Engineer: A lysine juts from a helix of our target, a HEPN domain-containing protein, and the 63-residue minibinder meets it with a serine and a pair of phenylalanines.

The target is MGKELALAEIEIAEEKLEAFLDDRKAKRWANATVNLYFALEHAVKALLASVGIEPKSHEGVKIMFSMHFIKSGAVSPKIGRYLGNLYDRRTTAEYSPLRRSEFTEEEVKAYSEWVKEALLEILPLLNKNKVPADKIKYLIEKI

The starting binder is MTLKELAKYVKKDNPDITKEQLIKFLRWIRNGEYDKVEDFLQKFNVSSSLFFDIYEYAMDKFL

Here is the predicted structure of the unmutated complex.
Amino acid sequence: MGKELALAEIEIAEEKLEAFLDDRKAKRWANATVNLYFALEHAVKALLASVGIEPKSHEGVKIMFSMHFIKSGAVSPKIGRYLGNLYDRRTTAEYSPLRRSEFTEEEVKAYSEWVKEALLEILPLLNKNKVPADKIKYLIEKI
Amino acid sequence: MTLKELAKYVKKDNPDITKEQLIKFLRWIRNGEYDKVEDFLQKFNVSSSLFFDIYEYAMDKFL
Repeated sequence: MGKELALAEIEIAEEKLEAFLDDRKAKRWANATVNLYFALEHAVKALLASVGIEPKSHEGVKIMFSMHFIKSGAVSPKIGRYLGNLYDRRTTAEYSPLRRSEFTEEEVKAYSEWVKEALLEILPLLNKNKVPADKIKYLIEKI
Repeated sequence: MTLKELAKYVKKDNPDITKEQLIKFLRWIRNGEYDKVEDFLQKFNVSSSLFFDIYEYAMDKFL
């Protein structure tokens, strides 16, 4: 049951990474940021689902990710900081339309590197929990 | 980073969070009182980046 949800979350993460590649090509830096954030959020949700956890809220995702993977040392604390910083920046992209032109290629490049680092730590954990994410492994090389 | 420094850092974006409230929040994090942690984040509209900074302090420094 959790495996089904985890695989569904992975599929969404894959779609967001592909959307990011399109955004980068089109130089849509605000959209690129939004899609990078959602790629990471859905990967985190997949990881939580793989161990039977389905948070009901954004705060629940942060708290449960921290408790189960950061506190235990399974995931580096910097991954939490990436998730939090991307969430805050995504909020600007979605709720501050006059600020969308402030998003830059340079910051998006940094965000893509953060997401790559995070996925490299998350993918082995998903594999250990028998949730295959082979397409994400391929997409990491492109972002 | 000391608790005094963390409290000053937190007040930059959340001037209505008192040091006493921050100490309670840190204890809730340490003790796994997740409903209270969630309620606090929503009540004060604590940013996601600030949450992870406080969380790291709670795990590394706060006893």

Analyst: That is target K62, and binder helices 3 and 4 cover the surface around it. All structures and binding outcomes here are computed judgments of a modelled interface, not measurements. Each step makes changes to the binder and is compared with the incumbent, the best design so far.

Engineer: What happens to affinity with Y34H and F51L?

Analyst: Predicted affinity falls. Y34, on helix 3, lies against target I63 and M67, and F51, on helix 4, against target K62 and I63. Smaller side chains may cover that greasy patch poorly, but the variant has no reliable pose to inspect.

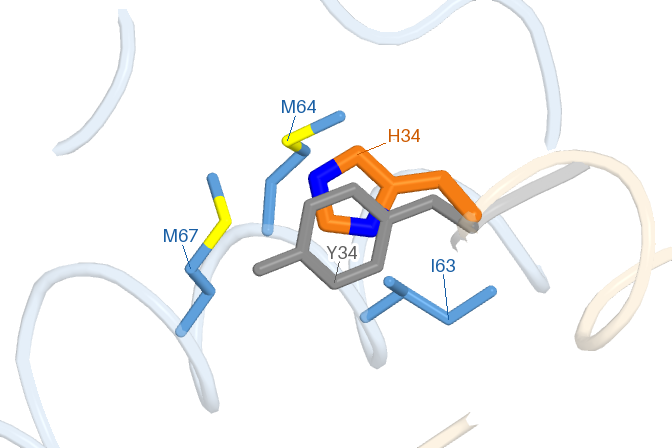
Y34H near target I63, M64 and M67, overlaid on the earlier pose, with old side chains gray, new ones orange and target residues blue. These views use one predicted model apiece and draw its polar contacts as dashes; the description keeps to bonds found in a majority of the models.

Engineer: Up, down or flat after Y34K, V37A, L41E and F51Y?

Analyst: Flat, by prediction, so the start remains the incumbent. K34 keeps the tyrosine's contacts and adds target M64, while A37 only grazes target I63, which valine packed against. E41 gains a salt bridge to target K62, and Y51 a hydrogen bond to target S66. Gains and losses may cancel.

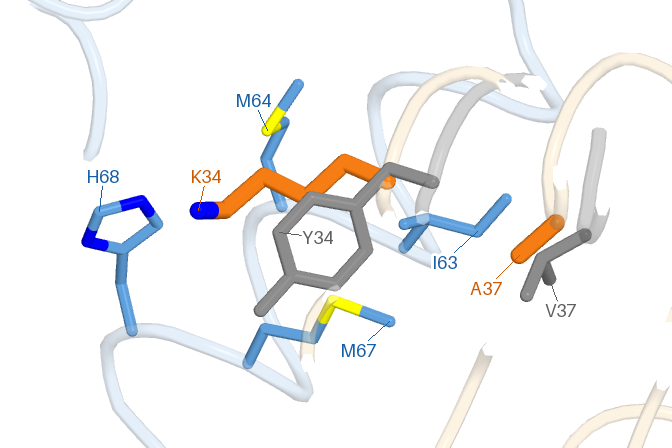
Y34K and V37A beside target I63, M64 and M67.

Engineer: Do L41K, S48D, F51H and M59Y strengthen or weaken the complex?

Analyst: They are predicted to weaken it, and no dependable pose emerges. L41 rests on target E59, and M59 on target K71. S48 hydrogen-bonds to target K62 and D88, so an aspartate there might be repelled by D88, though any of the changes could be responsible.

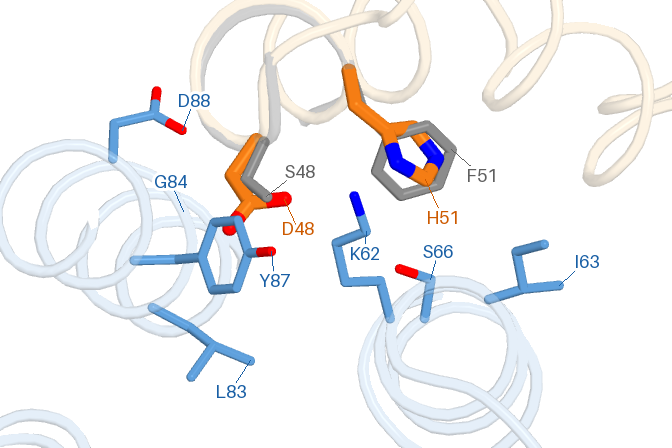
S48D and F51H near target K62, I63 and D88, overlaid on the earlier pose.

Engineer: Would a variant with F51G and Y55W outcompete the incumbent?

Analyst: No, it is expected to lose, and its placement is uncertain. Glycine removes the ring covering target K62 and I63 and can loosen a helix. Tryptophan may not fit where Y55 hydrogen-bonds to the backbone of target S66.

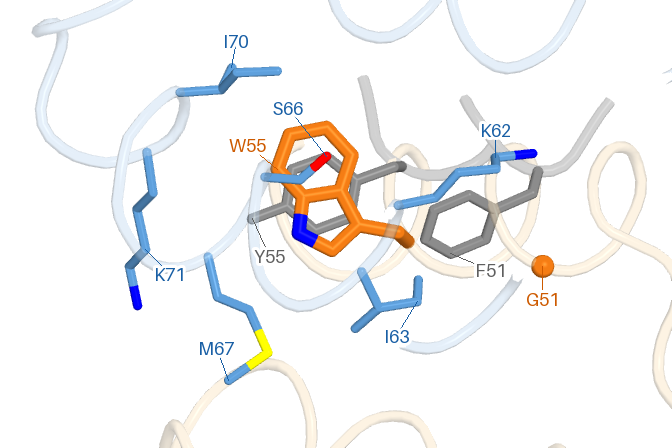
F51G and Y55W with target K62, I63 and S66.

Engineer: Are Y34F, E38A, F51E and F52Y likely to hurt?

Analyst: Yes, the prediction is worse, with no trustworthy pose. Alanine cannot make E38's hydrogen bond to target S57, and E51 trades a ring for a charge. F52 nestles among target K62, I70, G80, L83 and G84, where an added hydroxyl may lack room.

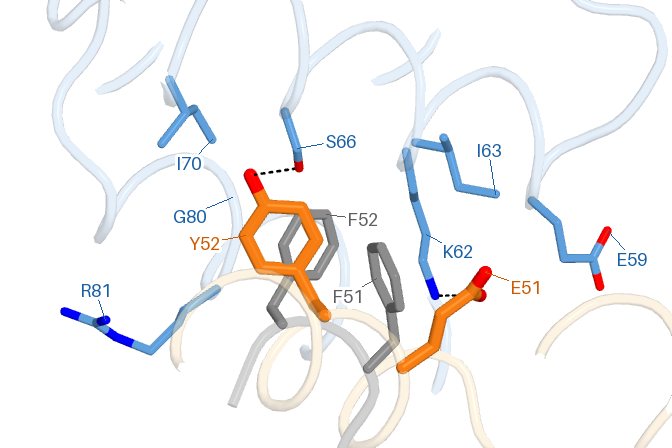
F52Y and F51E with target K62, I63, I70 and G80.

Engineer: What does affinity do with V37I and F51Y?

Analyst: Predicted affinity rises sharply, giving a new incumbent. I37 stays on target I63 with a larger nonpolar side chain. Y51 keeps the ring contacts and both packs against and hydrogen-bonds to target S66. F51Y also appeared in the earlier tie, so its benefit may depend on the accompanying changes.

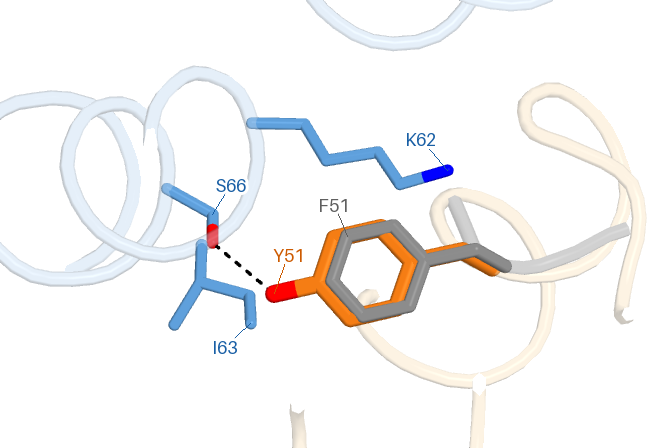
F51Y with target K62, I63 and S66.

Engineer: Up, down or flat after Y34P and S49G?

Analyst: Up, as modelled, and both carry forward. Position 34 shifts from target G60, I63 and M64 to M64 and M67, and proline may suit this spot at the start of helix 3. G49 loses serine's contact with target N85 and its side-chain bond to target D88, but keeps the backbone bond. The contacts alone do not explain the gain.

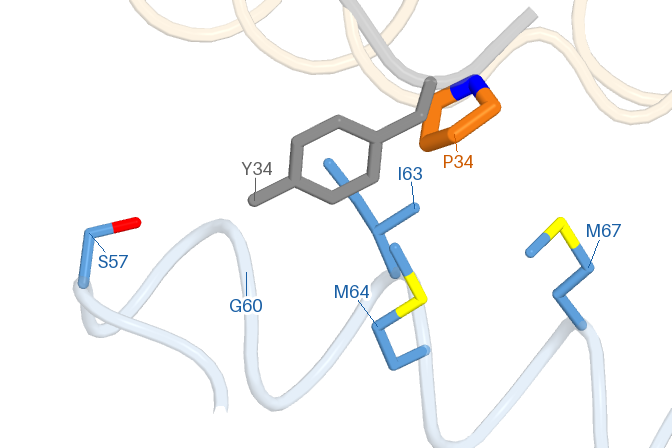
Y34P with target I63, M64 and M67.

Engineer: Do R30M, G49A, F52L and D53L strengthen or weaken the complex?

Analyst: They weaken it greatly in the prediction, leaving no credible pose. R30 and G49 bond to target K71 and D88 through backbone, and D53 only brushes target R81. Leucine underfilling F52's pocket is a plausible cause, though not an isolated one.

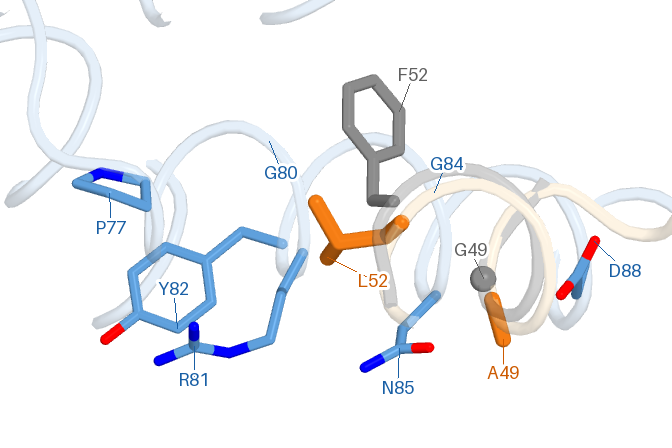
F52L and G49A near target G80, G84 and D88, overlaid on the earlier pose.

Engineer: Would S48Y with Y51L outcompete the incumbent?

Analyst: No, it is expected to lose badly, without a settled pose. S48 tucks against target G84 and Y87 and hydrogen-bonds to target H58 and K62, probably leaving little room for tyrosine. L51 gives up both the ring and the hydroxyl that reaches target S66.

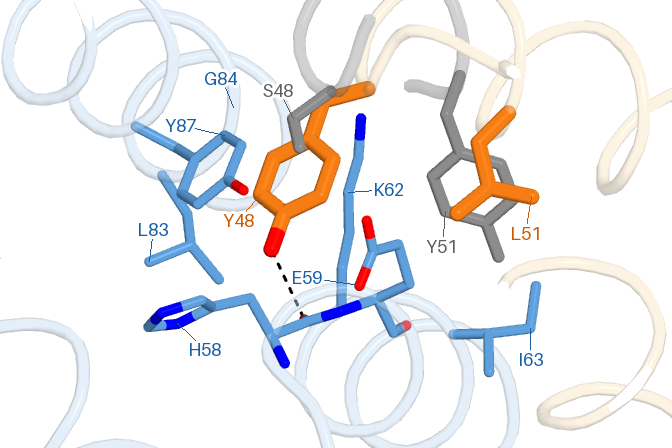
S48Y and Y51L with target H58, K62, G84 and Y87.

Engineer: Are E38K and E56R likely to hurt?

Analyst: Yes, severely, by prediction, and the pose becomes unreliable. E38 hydrogen-bonds to target S57, and E56 forms a salt bridge with target R81. Arginine at 56 would presumably turn that attraction into repulsion.

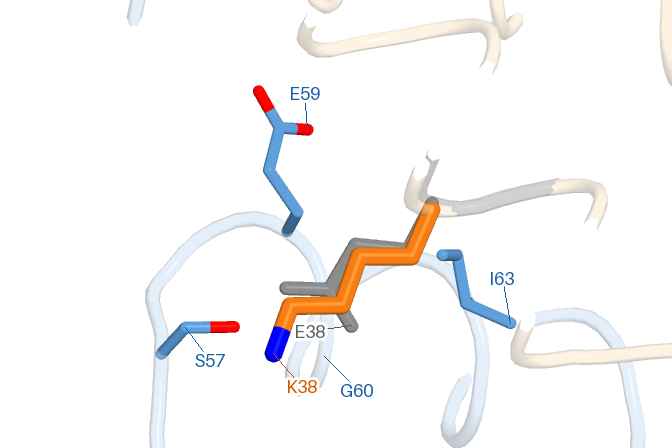
E38K near target S57, E59 and I63, overlaid on the earlier pose.

Engineer: What happens to affinity with N31K and Y55V?

Analyst: Computed affinity rises, and this becomes the incumbent. Position 31, on helix 2, only skims target K71 before and after. V55 still packs against target S66 but loses tyrosine's bond to its backbone. That bond looks dispensable, though the contacts do not reveal why the design improves.

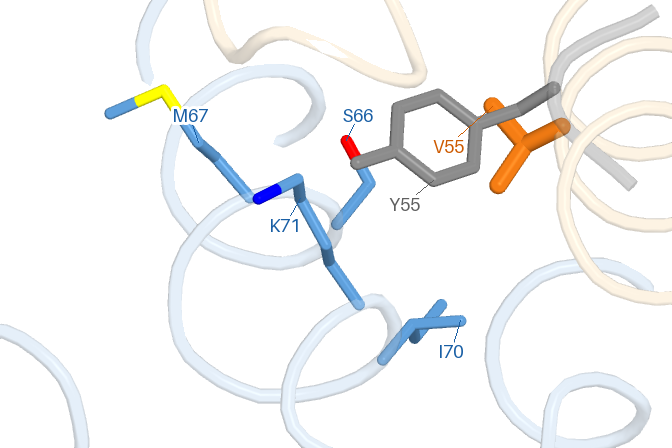
Y55V with target S66, M67 and I70.

Engineer: Up, down or flat after V46E and V55G?

Analyst: Far down in the prediction, with no clear pose. V46, in a loop, hardly reaches target K62, so glutamate might instead disturb the binder's own fold. G55 removes the side chain resting on target S66 and may destabilize helix 4.

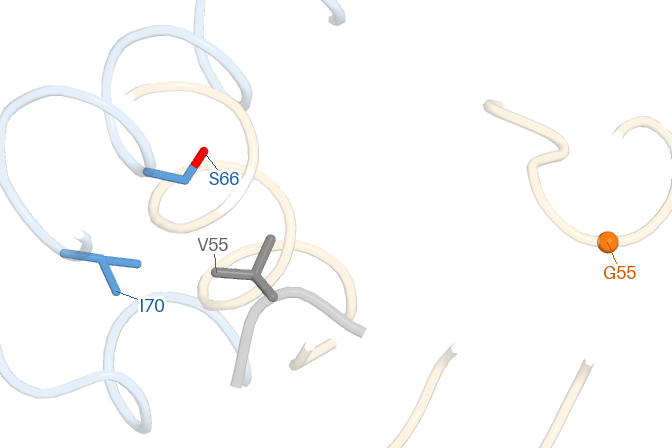
V55G near target S66 and I70, overlaid on the earlier pose.

Engineer: Do K31G, S47A, S48E and G49E strengthen or weaken the complex?

Analyst: The modelled complex is much weaker and has no definite pose. K31 and S47 make only glancing contacts, but S48 and G49 both bond to target D88 through backbone. Glutamates there would likely crowd and repel that acid.

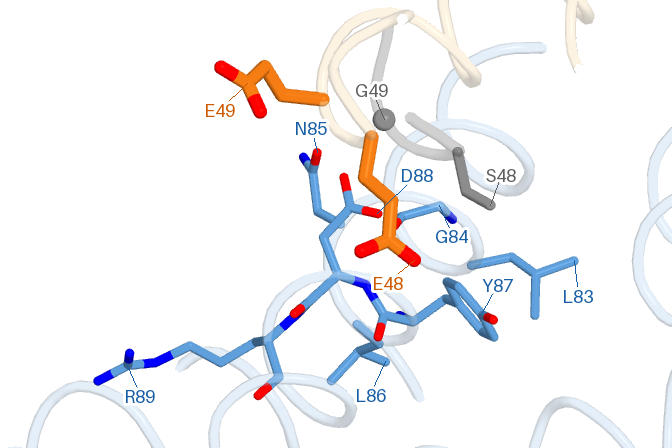
S48E and G49E near target G84, Y87 and D88, overlaid on the earlier pose.

Engineer: Would G32S with Q42N outcompete the incumbent?

Analyst: Plausibly not; they are predicted to be evenly matched, so the incumbent stays. Loop residue 32 goes from grazing target M67 and K71 to packing on the first and hydrogen-bonding to the second, with no evident payoff. Position 42 remains marginal to target E59.

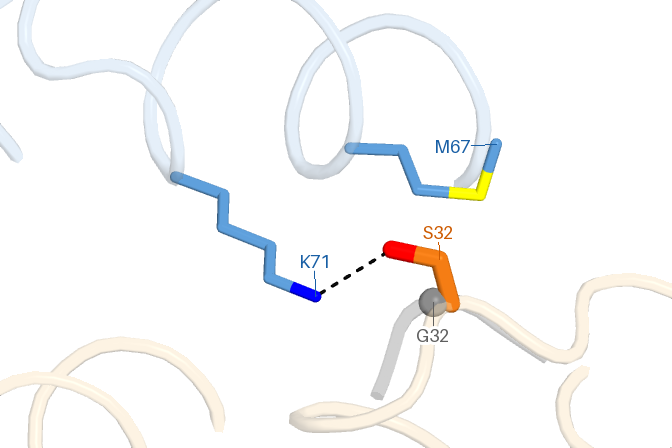
G32S with target M67 and K71.

Engineer: Are S47K, Y51F, V55F and M59I likely to hurt?

Analyst: No, predicted binding stays about level, and none is kept. K47 now leans on target D88, F55 extends beyond target S66 to M67, I70 and K71, and I59 keeps methionine's contact with target K71. F51 retains its packing but loses the hydrogen bond, which may offset the additions.

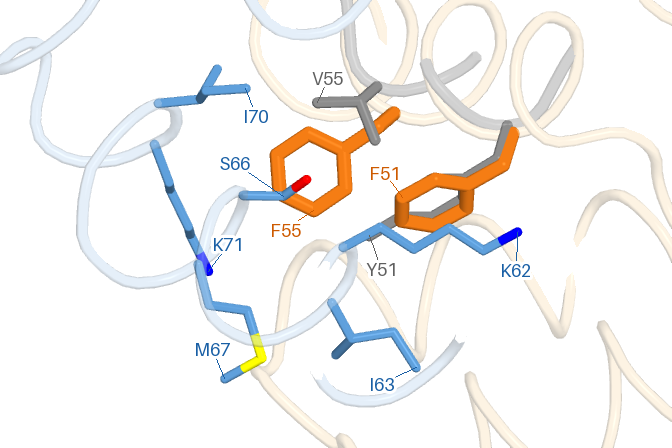
Y51F and V55F with target K62, S66, M67 and I70.

Engineer: What does affinity do with E38D and L41F?

Analyst: Predicted affinity falls steeply. The shorter D38 keeps target I63 but loses target E59, while F41 touches both, as leucine did. Reach at 38 or shape at 41 may matter, but such modest contact differences hardly explain the drop.

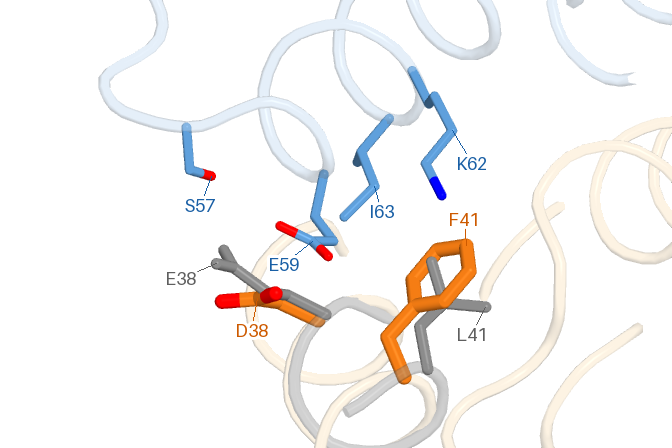
L41F and E38D with target E59, K62 and I63.

Engineer: Up, down or flat after R30K, Q42N, M59I and K61S?

Analyst: Up, by prediction, and all are kept. K30 preserves the backbone bond to target K71, and binder I29 gains one. I59 touches target I70 as well as K71, while N42 stays peripheral and position 61 has no steady contact. Q42N and M59I each appeared in earlier ties, so no single change earns the credit.

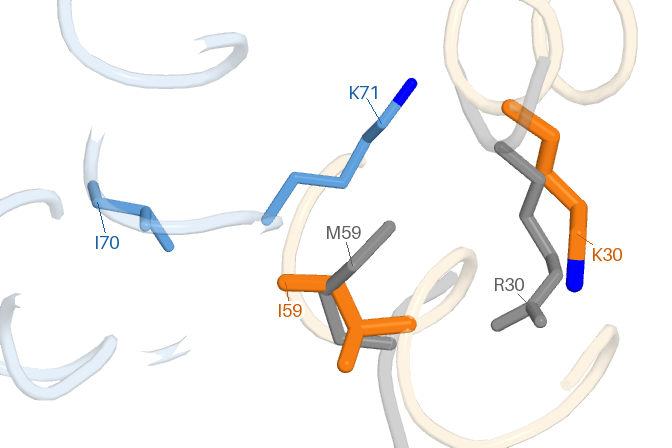
M59I and R30K with target I70 and K71.

Engineer: Which design is best overall?

Analyst: That latest one, with a confidently modelled interface and predicted binding far better than the start's. It carries R30K, N31K, Y34P, V37I, Q42N, S49G, F51Y, Y55V, M59I and K61S.

Its sequence is MTLKELAKYVKKDNPDITKEQLIKFLRWIKKGEPDKIEDFLNKFNVSSGLYFDIVEYAIDSFL

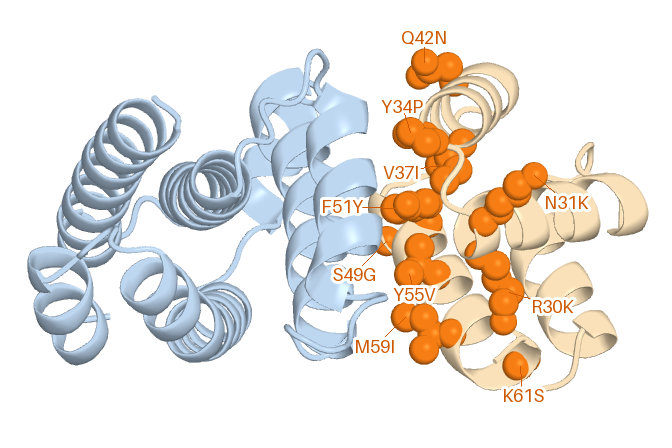
The whole final complex, with the target pale blue, the binder pale orange and side chains that differ from the start as orange spheres.

Engineer: So what does this target want from a binder?

Analyst: The predictions favor an aromatic core on helix 4: tyrosine or phenylalanine at 51 over target K62, I63 and S66, and phenylalanine at 52 in the pocket by target G80 and G84. Small, uncharged S48 and G49 present backbone to target D88. Nonpolar P34, I37 and L41 cover the stretch from target E59 to M67, while V55 and I59 meet target S66, I70 and K71. Glutamates at 38 and 56 pair with target S57 and R81, and backbone at 29 and 30 holds target K71.

Since changes always come in groups, the cautions are inferences. The predictions disfavor acids or bulk at 48, acid at 49, replacing the six-membered ring at 51, altering F52, glycine at 55, and reversing the charges at 38 and 56.